# Mutations in a minibinder against an iron-sulfur cluster carrier protein

Target, iron-sulfur cluster carrier protein: MSNCGSCPSSKSCNKEQSSCGVSNNPKNKINRIIGVMSGKGGVGKSTSTALIAKSLRKKGYKVGILDADITGPSIPRLLGVSNLRANTIDGELHPVISKDDIKVMSLNLLIEDENQPVIWRGAMISNAVKQFYTDVIWGDLDYLIIDMPPGTGDVALTVMQSIPLNGVVMISVPQDMVSMIVSKAVNMVKKMNIDIIGVVENMSYILCPDCGKKIRIFNSNNSRDFLDEMNLNLLGSLPMNSEIGNVSVGIYESDENLDDLFNPIVNNMLNSLNKIENEKYIISTI

Starting binder: MKEELEKFIEENFKKFLKMKKEDREELIKYYKLVYREKDEKIGKVLLNVTKARFEELVEEVEEAEQ

In silico complex, binder last:
Amino acid sequence: MSNCGSCPSSKSCNKEQSSCGVSNNPKNKINRIIGVMSGKGGVGKSTSTALIAKSLRKKGYKVGILDADITGPSIPRLLGVSNLRANTIDGELHPVISKDDIKVMSLNLLIEDENQPVIWRGAMISNAVKQFYTDVIWGDLDYLIIDMPPGTGDVALTVMQSIPLNGVVMISVPQDMVSMIVSKAVNMVKKMNIDIIGVVENMSYILCPDCGKKIRIFNSNNSRDFLDEMNLNLLGSLPMNSEIGNVSVGIYESDENLDDLFNPIVNNMLNSLNKIENEKYIISTI
Amino acid sequence: MKEELEKFIEENFKKFLKMKKEDREELIKYYKLVYREKDEKIGKVLLNVTKARFEELVEEVEEAEQ
């Protein structure tokens, strides 16, 4: 049902004309596909992916997560589905479903026997991501969120070439904003003709334990100047504070507080994405 | 999947033999995962990712020969 000449919704097809020959499962209708990426590992990308997905789900959207980054904190662990295994129903491969009703797929969810750890190499990951996009029964999704591999290597590039992303959210920390790490990732995404929805600045400040005031360790003017220079939207900033819980640690004890942190970020993300799509619609009608 | 795996191994055996011992042992572990998998769809995914790793290793051998 989804293709260039007979796309069921056609909204996501026009910007992936070269990928219109890429097979989609006809039982899937995915309205928006968002990649979450970073210039390097260790910046809280996977945790941000999970919290963005939870915020979208709490807003009533149908959400799936495709895990393309199995190093560090994994999506199955963050969504509480590590003990589940994807399976086949009526000859079709289905994702696991979290307690929050988020559909999740990962290479690590295909392994039945956990006694022997499997090391997945980059080519295996990029191949699996293609298969998960084309073959898994996602059904109707408002959002498919892809937890991209960290960095700007061949695996990340292959995923961006293979999956028709509607946009990318960049996760970064302040010190990377003033370095080549973020600019290389941004330039790669722009070279692939993929829209950048915006940037989330993680570990941006500490909350004062006595008064709750934000304390910035890094000069925020440098980050703002960089974003302006690159013409990038700031979607929001997140703290580095052990009392509120590190975004990667304590997430399960303070879900309500983390939701409050991510709701404005996701609202900004949606506004930015809507603006991008509206601009493309206006162009197509001219 | 067992038949498709066996065909793949047979057709690519000469290239497999050119690989380093460690790489051949790695591939054998992946072949065993595919061979043991009872679910046809999961087995196909595992075979396809195994083929992708195989091609990557073939490229490494060809680069070393040049």

Every structure and outcome here is a computed prediction, and none is a laboratory measurement.

## Step 1: Glu26 to Tyr

Glu26, in the binder's second helix, forms a salt bridge with the target's Arg121. Mutating it to Tyr is likely to harm binding relative to the baseline, the best design so far, which remains the starting binder.

The mutant cannot be placed reliably on the target, so its contacts are unknown. Losing the negative charge beside the arginine is a plausible cost.

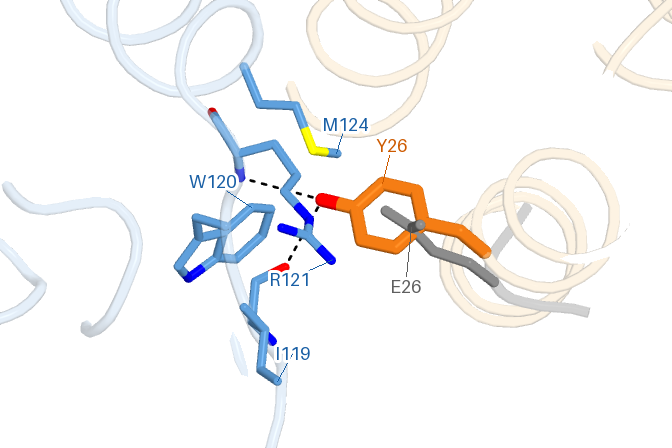
Glu26 to Tyr, with the old side chain in gray, the new one in orange, and target residues Ile119, Trp120, Arg121 and Met124 in blue. Here and below, any dashes link polar atoms that lie close in one sampled model; a bond that most other predictions lack is treated as absent in the text.

## Step 2: Glu37 to Tyr

Glu37 lies in the loop between the binder's second and third helices and makes a salt bridge with target Arg85. With Tyr here, predicted binding is greatly diminished, and the mutation is dropped.

No dependable bound arrangement emerges. Both the lost charge pair and the difficulty of fitting a ring into this loop may contribute.

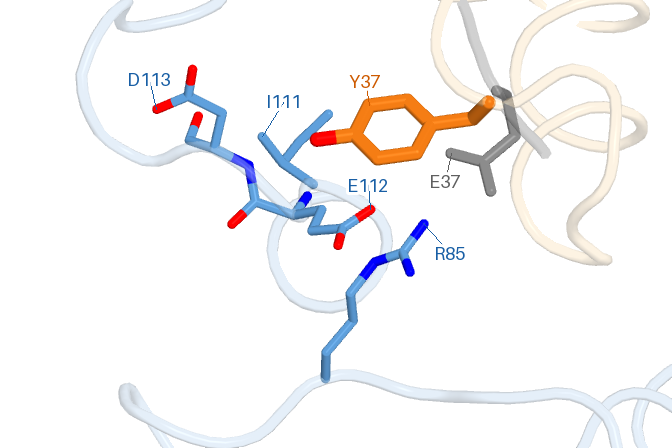
Glu37 to Tyr, overlaid on the earlier design's pose, with target Arg85, Ile111, Glu112 and Asp113.

## Step 3: Lys41 to Val

Lys41, early in the binder's third helix, rests against target Thr88 and Gly91. With Val in its place, the binder ends up binding better in the prediction, and this becomes the baseline.

Val41 keeps both contacts, and binder Leu46 now reaches target Leu110. The lysine had no salt bridge, so a compact nonpolar group probably supplies the same packing without confining a long, charged chain.

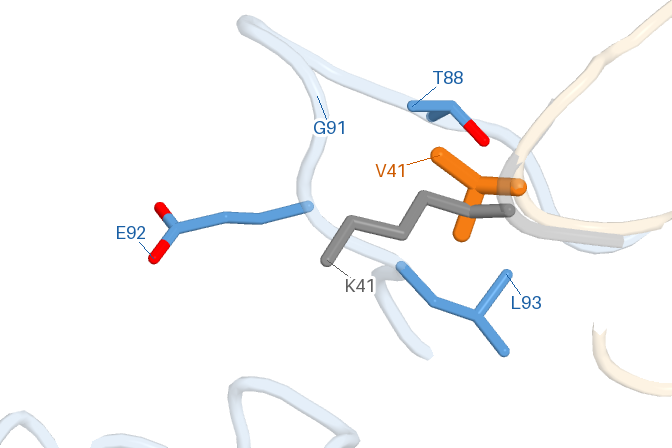
Lys41 to Val, with target Thr88, Gly91, Glu92 and Leu93.

## Step 4: Glu26 to Trp

This step replaces binder Glu26, the salt-bridge partner of target Arg121, with Trp. Modelled binding afterward is weaker, so Glu26 stays.

Trp26 lies against the arginine, and binder Leu33 gains contact with target Ile111. The added packing apparently does not repay the lost charge pair, a reading that also fits the Tyr result.

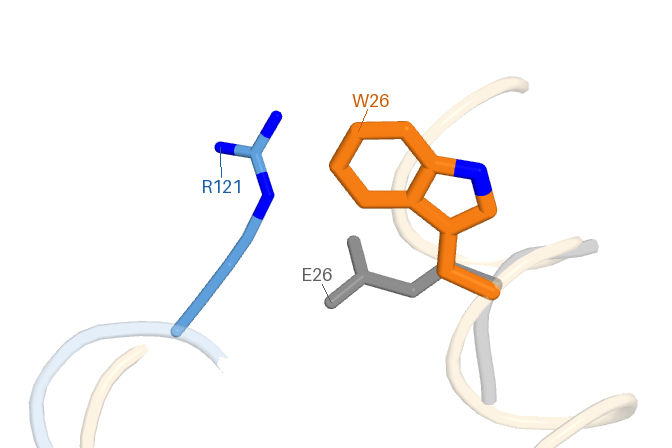
Glu26 to Trp, with target Arg121.

## Step 5: Ile42 to Tyr and Glu56 to Tyr

In the binder's third helix, Ile42 touches target Leu110 and Glu56 touches target Ala123. Changing both to Tyr is expected to be highly detrimental to binding, and neither is kept.

The modelled complex is too uncertain to show contacts. A polar ring may fit poorly against the leucine, but the effects of the two mutations cannot be separated.

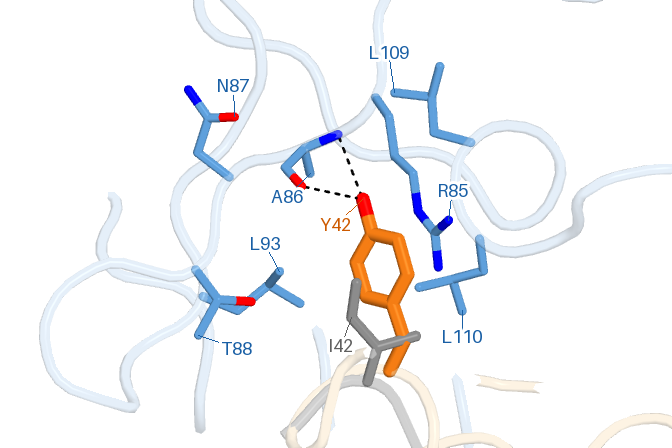
Ile42 to Tyr, with target residues including Ala86, Thr88, Leu93 and Leu110.

## Step 6: Arg53 to Tyr

Arg53, in the binder's third helix, lies against target Arg121 and Met124, bringing two positive charges together. In the Tyr mutant, predicted binding is greatly enhanced, making it the new baseline.

Tyr53 keeps both partners. Elsewhere, binder Leu33 picks up target Ile111, while binder Ala52 leaves target Ala123. The gain probably comes from removing the repulsion while offering a flat ring to the arginine and methionine.

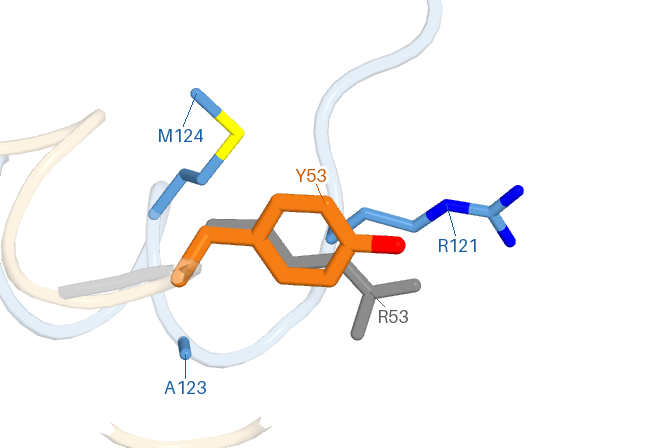
Arg53 to Tyr, with target Arg121, Ala123 and Met124.

## Step 7: Val49 to Trp and Glu56 to Asp

Val49, midway along the binder's third helix, contacts Met124, Asn127 and Ala128 on a target helix, and binder Glu56 contacts target Ala123. With Trp and Asp respectively, the design is predicted to bind far worse, so the baseline stands.

The binder has no trustworthy placement. The large, rigid Trp may crowd the target helix, though Asp, which suits helices less than Glu does, could also be responsible.

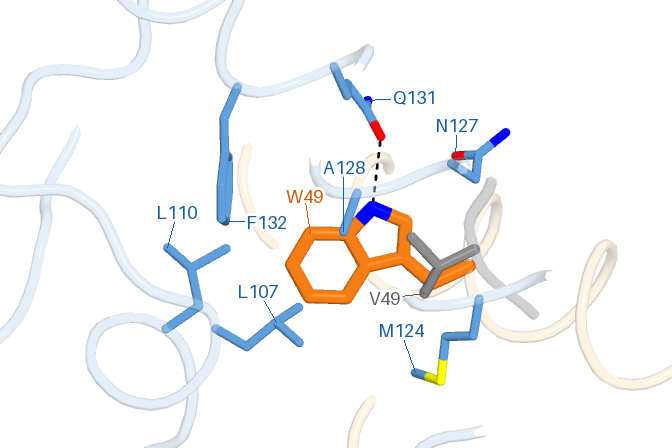
Val49 to Trp, with target residues including Leu107, Met124, Asn127 and Ala128.

## Step 8: Leu33 to Ile and Val49 to Met

In the baseline, Leu33 of the binder's second helix touches target Ile111 and Trp120, while binder Val49 meets target Met124, Asn127 and Ala128. Computed binding after the two mutations is stronger, and both join the baseline.

Ile33 shifts to target Val118. Met49 retains target Met124 and Ala128, reaches target Leu107 and Trp120, and has a backbone hydrogen bond to target Asn127. Binder Tyr30 and Leu46 gain target Trp120 and Ile111, respectively. Flexible methionine plausibly fills hydrophobic space beyond valine's reach, although neither mutation is tested alone.

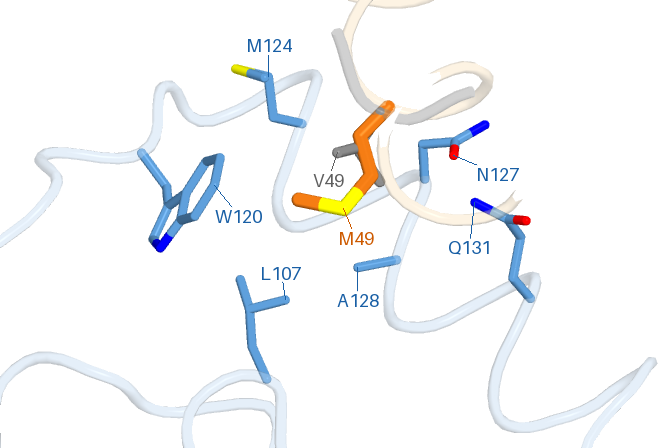
Val49 to Met, with target Leu107, Trp120, Met124, Asn127, Ala128 and Gln131.

## Step 9: Ile42 to Phe and Met49 to Tyr

Binder Ile42 sits against target Leu110, and binder Met49 sits among target Leu107, Trp120, Met124 and Ala128. Making both aromatic is predicted to damage binding severely, and the pair is discarded.

The resulting pose is unreliable. Stiff rings may not fit where the aliphatic chains do, but either mutation could be the cause.

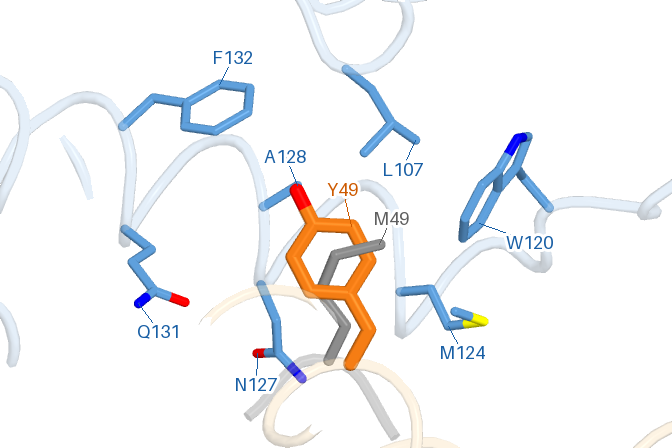
Met49 to Tyr, with target residues including Leu107, Trp120, Met124 and Phe132.

## Step 10: Lys32 to Glu

Lys32, in the binder's second helix, has no consistent contact with the target. With Glu, predicted binding is essentially preserved, and the baseline keeps Lys32.

Glu32 finds no lasting partner either, which probably explains why reversing the charge matters so little.

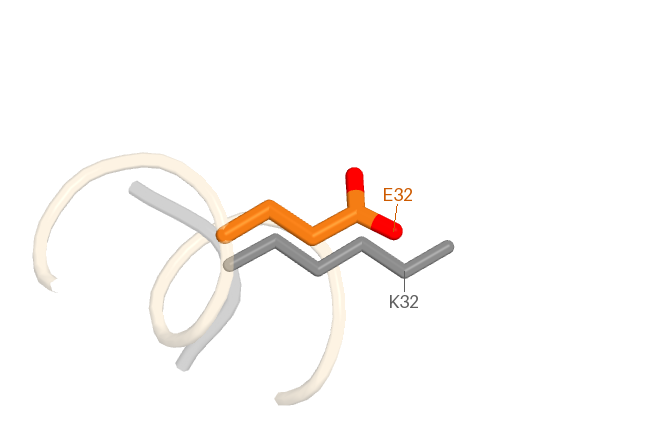
Lys32 to Glu, with no target residue near enough to draw.

## Step 11: Ile42 to Phe

Binder Ile42, which contacts target Leu110, now changes to Phe on its own. The binder ends up with weaker predicted binding, so Ile42 remains.

Phe42 touches target Ala86, Thr88, Leu93 and Leu110. Binder Tyr30 gains target Pro117 and Arg121, and binder Ile33 trades target Val118 for Pro117. The extra contacts do not explain the decline, though the shifts suggest that the ring nudges the binder out of its preferred seating.

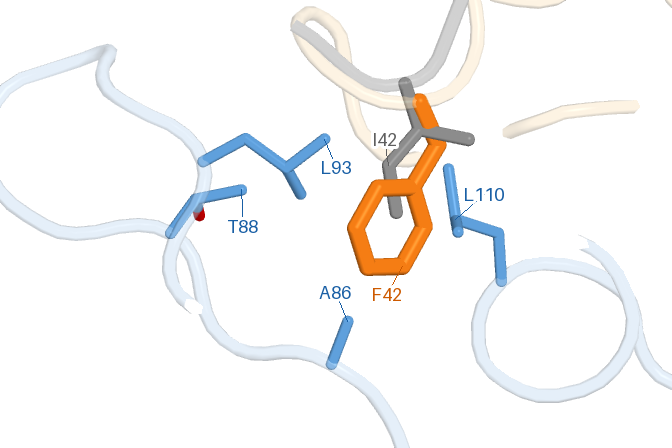
Ile42 to Phe, with target Ala86, Thr88, Leu93 and Leu110.

## Step 12: Ala52 to Ile and Tyr53 to Phe

In the binder's third helix, Ala52 touches target Asn127, and Tyr53 touches target Arg121 and Met124. Modelled binding after the two mutations is much weaker, and neither is carried forward.

Ile52 contacts target Ala123, Met124 and Asn127, while Phe53 keeps the tyrosine's partners. Target Arg121 gains a salt bridge with binder Glu60 but loses its packing with binder Glu26. Binder Val41 loses target Leu93, and binder Val45 loses its backbone hydrogen bond to target Gln131. Added bulk at 52 may tilt the helix, but the missing hydroxyl at 53 could matter too.

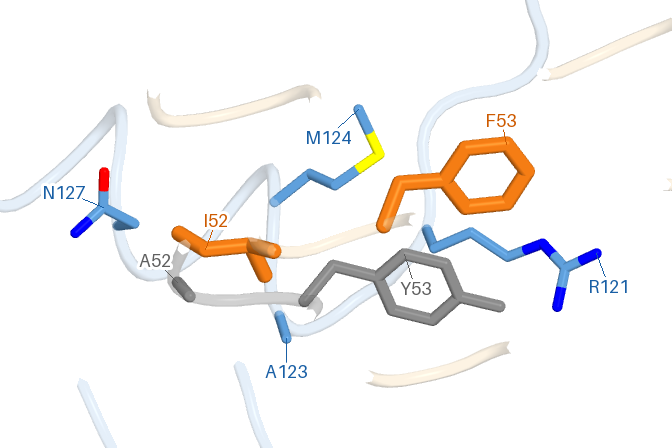
Tyr53 to Phe and Ala52 to Ile, with target Arg121, Ala123, Met124 and Asn127.

## Step 13: Val45 to Gln

Val45, in the binder's third helix, meets target Gln131 through packing and a backbone hydrogen bond. Gln here is expected to be very harmful to binding, so the baseline is unchanged.

Gln45 touches target Gln131 and Phe132. Binder Tyr30 loses target Trp120, and binder Met49 loses its backbone hydrogen bond to target Asn127. A longer, polar chain in a largely nonpolar spot seems to disturb the surrounding interface.

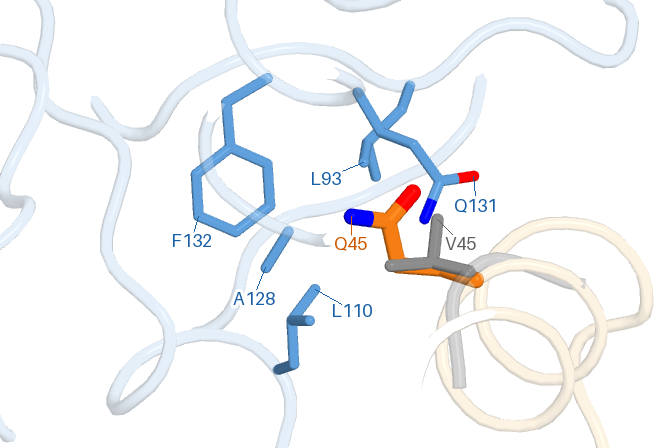
Val45 to Gln, with target Leu93, Leu110, Ala128, Gln131 and Phe132.

## Step 14: Ile33 to Tyr and Met49 to Thr

Binder Ile33 contacts target Val118, and binder Met49 contacts target Leu107, Trp120, Met124 and Ala128. In the double mutant, computed binding is sharply diminished, and both mutations are dropped.

Tyr33 adds target Ile111, but Thr49 falls short of target Leu107 and Trp120. Binder Glu26 and Tyr30 lose their packing with target Arg121 and Trp120, respectively. Vacating the space that methionine filled is a likely cost, though the ring at 33 may share the blame.

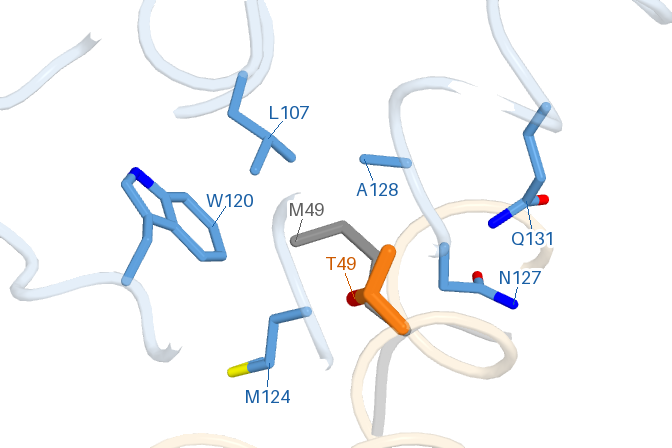
Met49 to Thr, with target Leu107, Trp120, Met124, Asn127, Ala128 and Gln131.

## Step 15: Glu37 to Tyr

In the current baseline, the binder's loop residue Glu37 has no regular target partner. With Tyr there, the design is predicted to bind worse, and Glu37 is retained.

Tyr37 only grazes target Leu110, Ile111 and Glu112. With no steady salt bridge to lose this time, the contacts offer little explanation; the loop may simply tolerate the ring poorly.

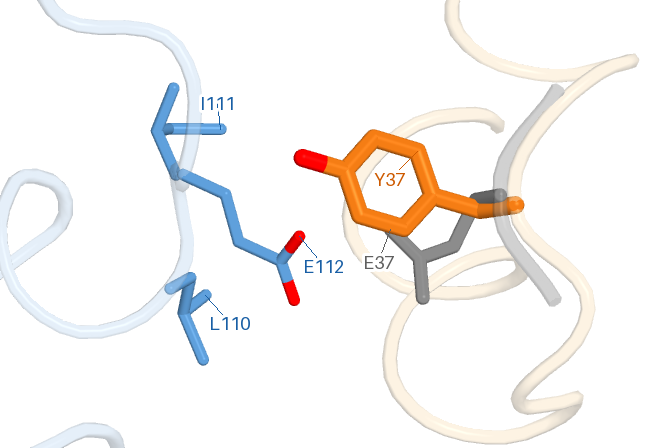
Glu37 to Tyr, with target Leu110, Ile111 and Glu112.

## Lys41 to Val, Arg53 to Tyr, Leu33 to Ile and Val49 to Met together

The best design overall carries these four mutations. It is predicted to bind far better than the starting binder, and its interface is modelled with confidence.

Final binder: MKEELEKFIEENFKKFLKMKKEDREELIKYYKIVYREKDEVIGKVLLNMTKAYFEELVEEVEEAEQ

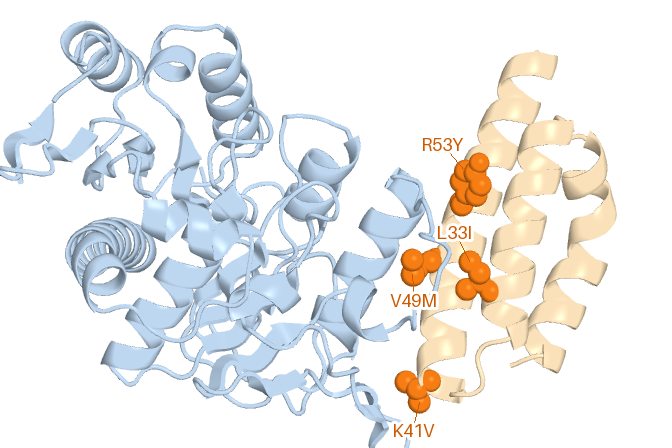
The final complex, with the target in pale blue, the binder in pale orange, and side chains that differ from the start as orange spheres.

## What this target wants from a binder

The predictions favor aliphatic side chains along the binder's third helix: compact Val41 against target Thr88, Gly91 and Leu93, Ile42 against target Leu110, and Val45 against target Gln131. Flexible Met49, reaching target Leu107 and Trp120, is favored together with Ile33 against target Val118. Around target Arg121, the preference is for an acid at binder position 26 and an uncharged ring, Tyr, at 53.

Binder Tyr30, Asp39 and Asn48 hydrogen-bond to the target's Ile119 backbone, Thr88 and Gln131, respectively, and binder Leu46 touches target Ile111, though no step varies these positions.

The predictions argue against a positive charge at binder position 53, aromatic rings at 26 or 42, Tyr at 37 and Gln at 45. Rings or Thr at 49 and extra bulk at 52 also look unfavorable, but that evidence comes only from paired mutations.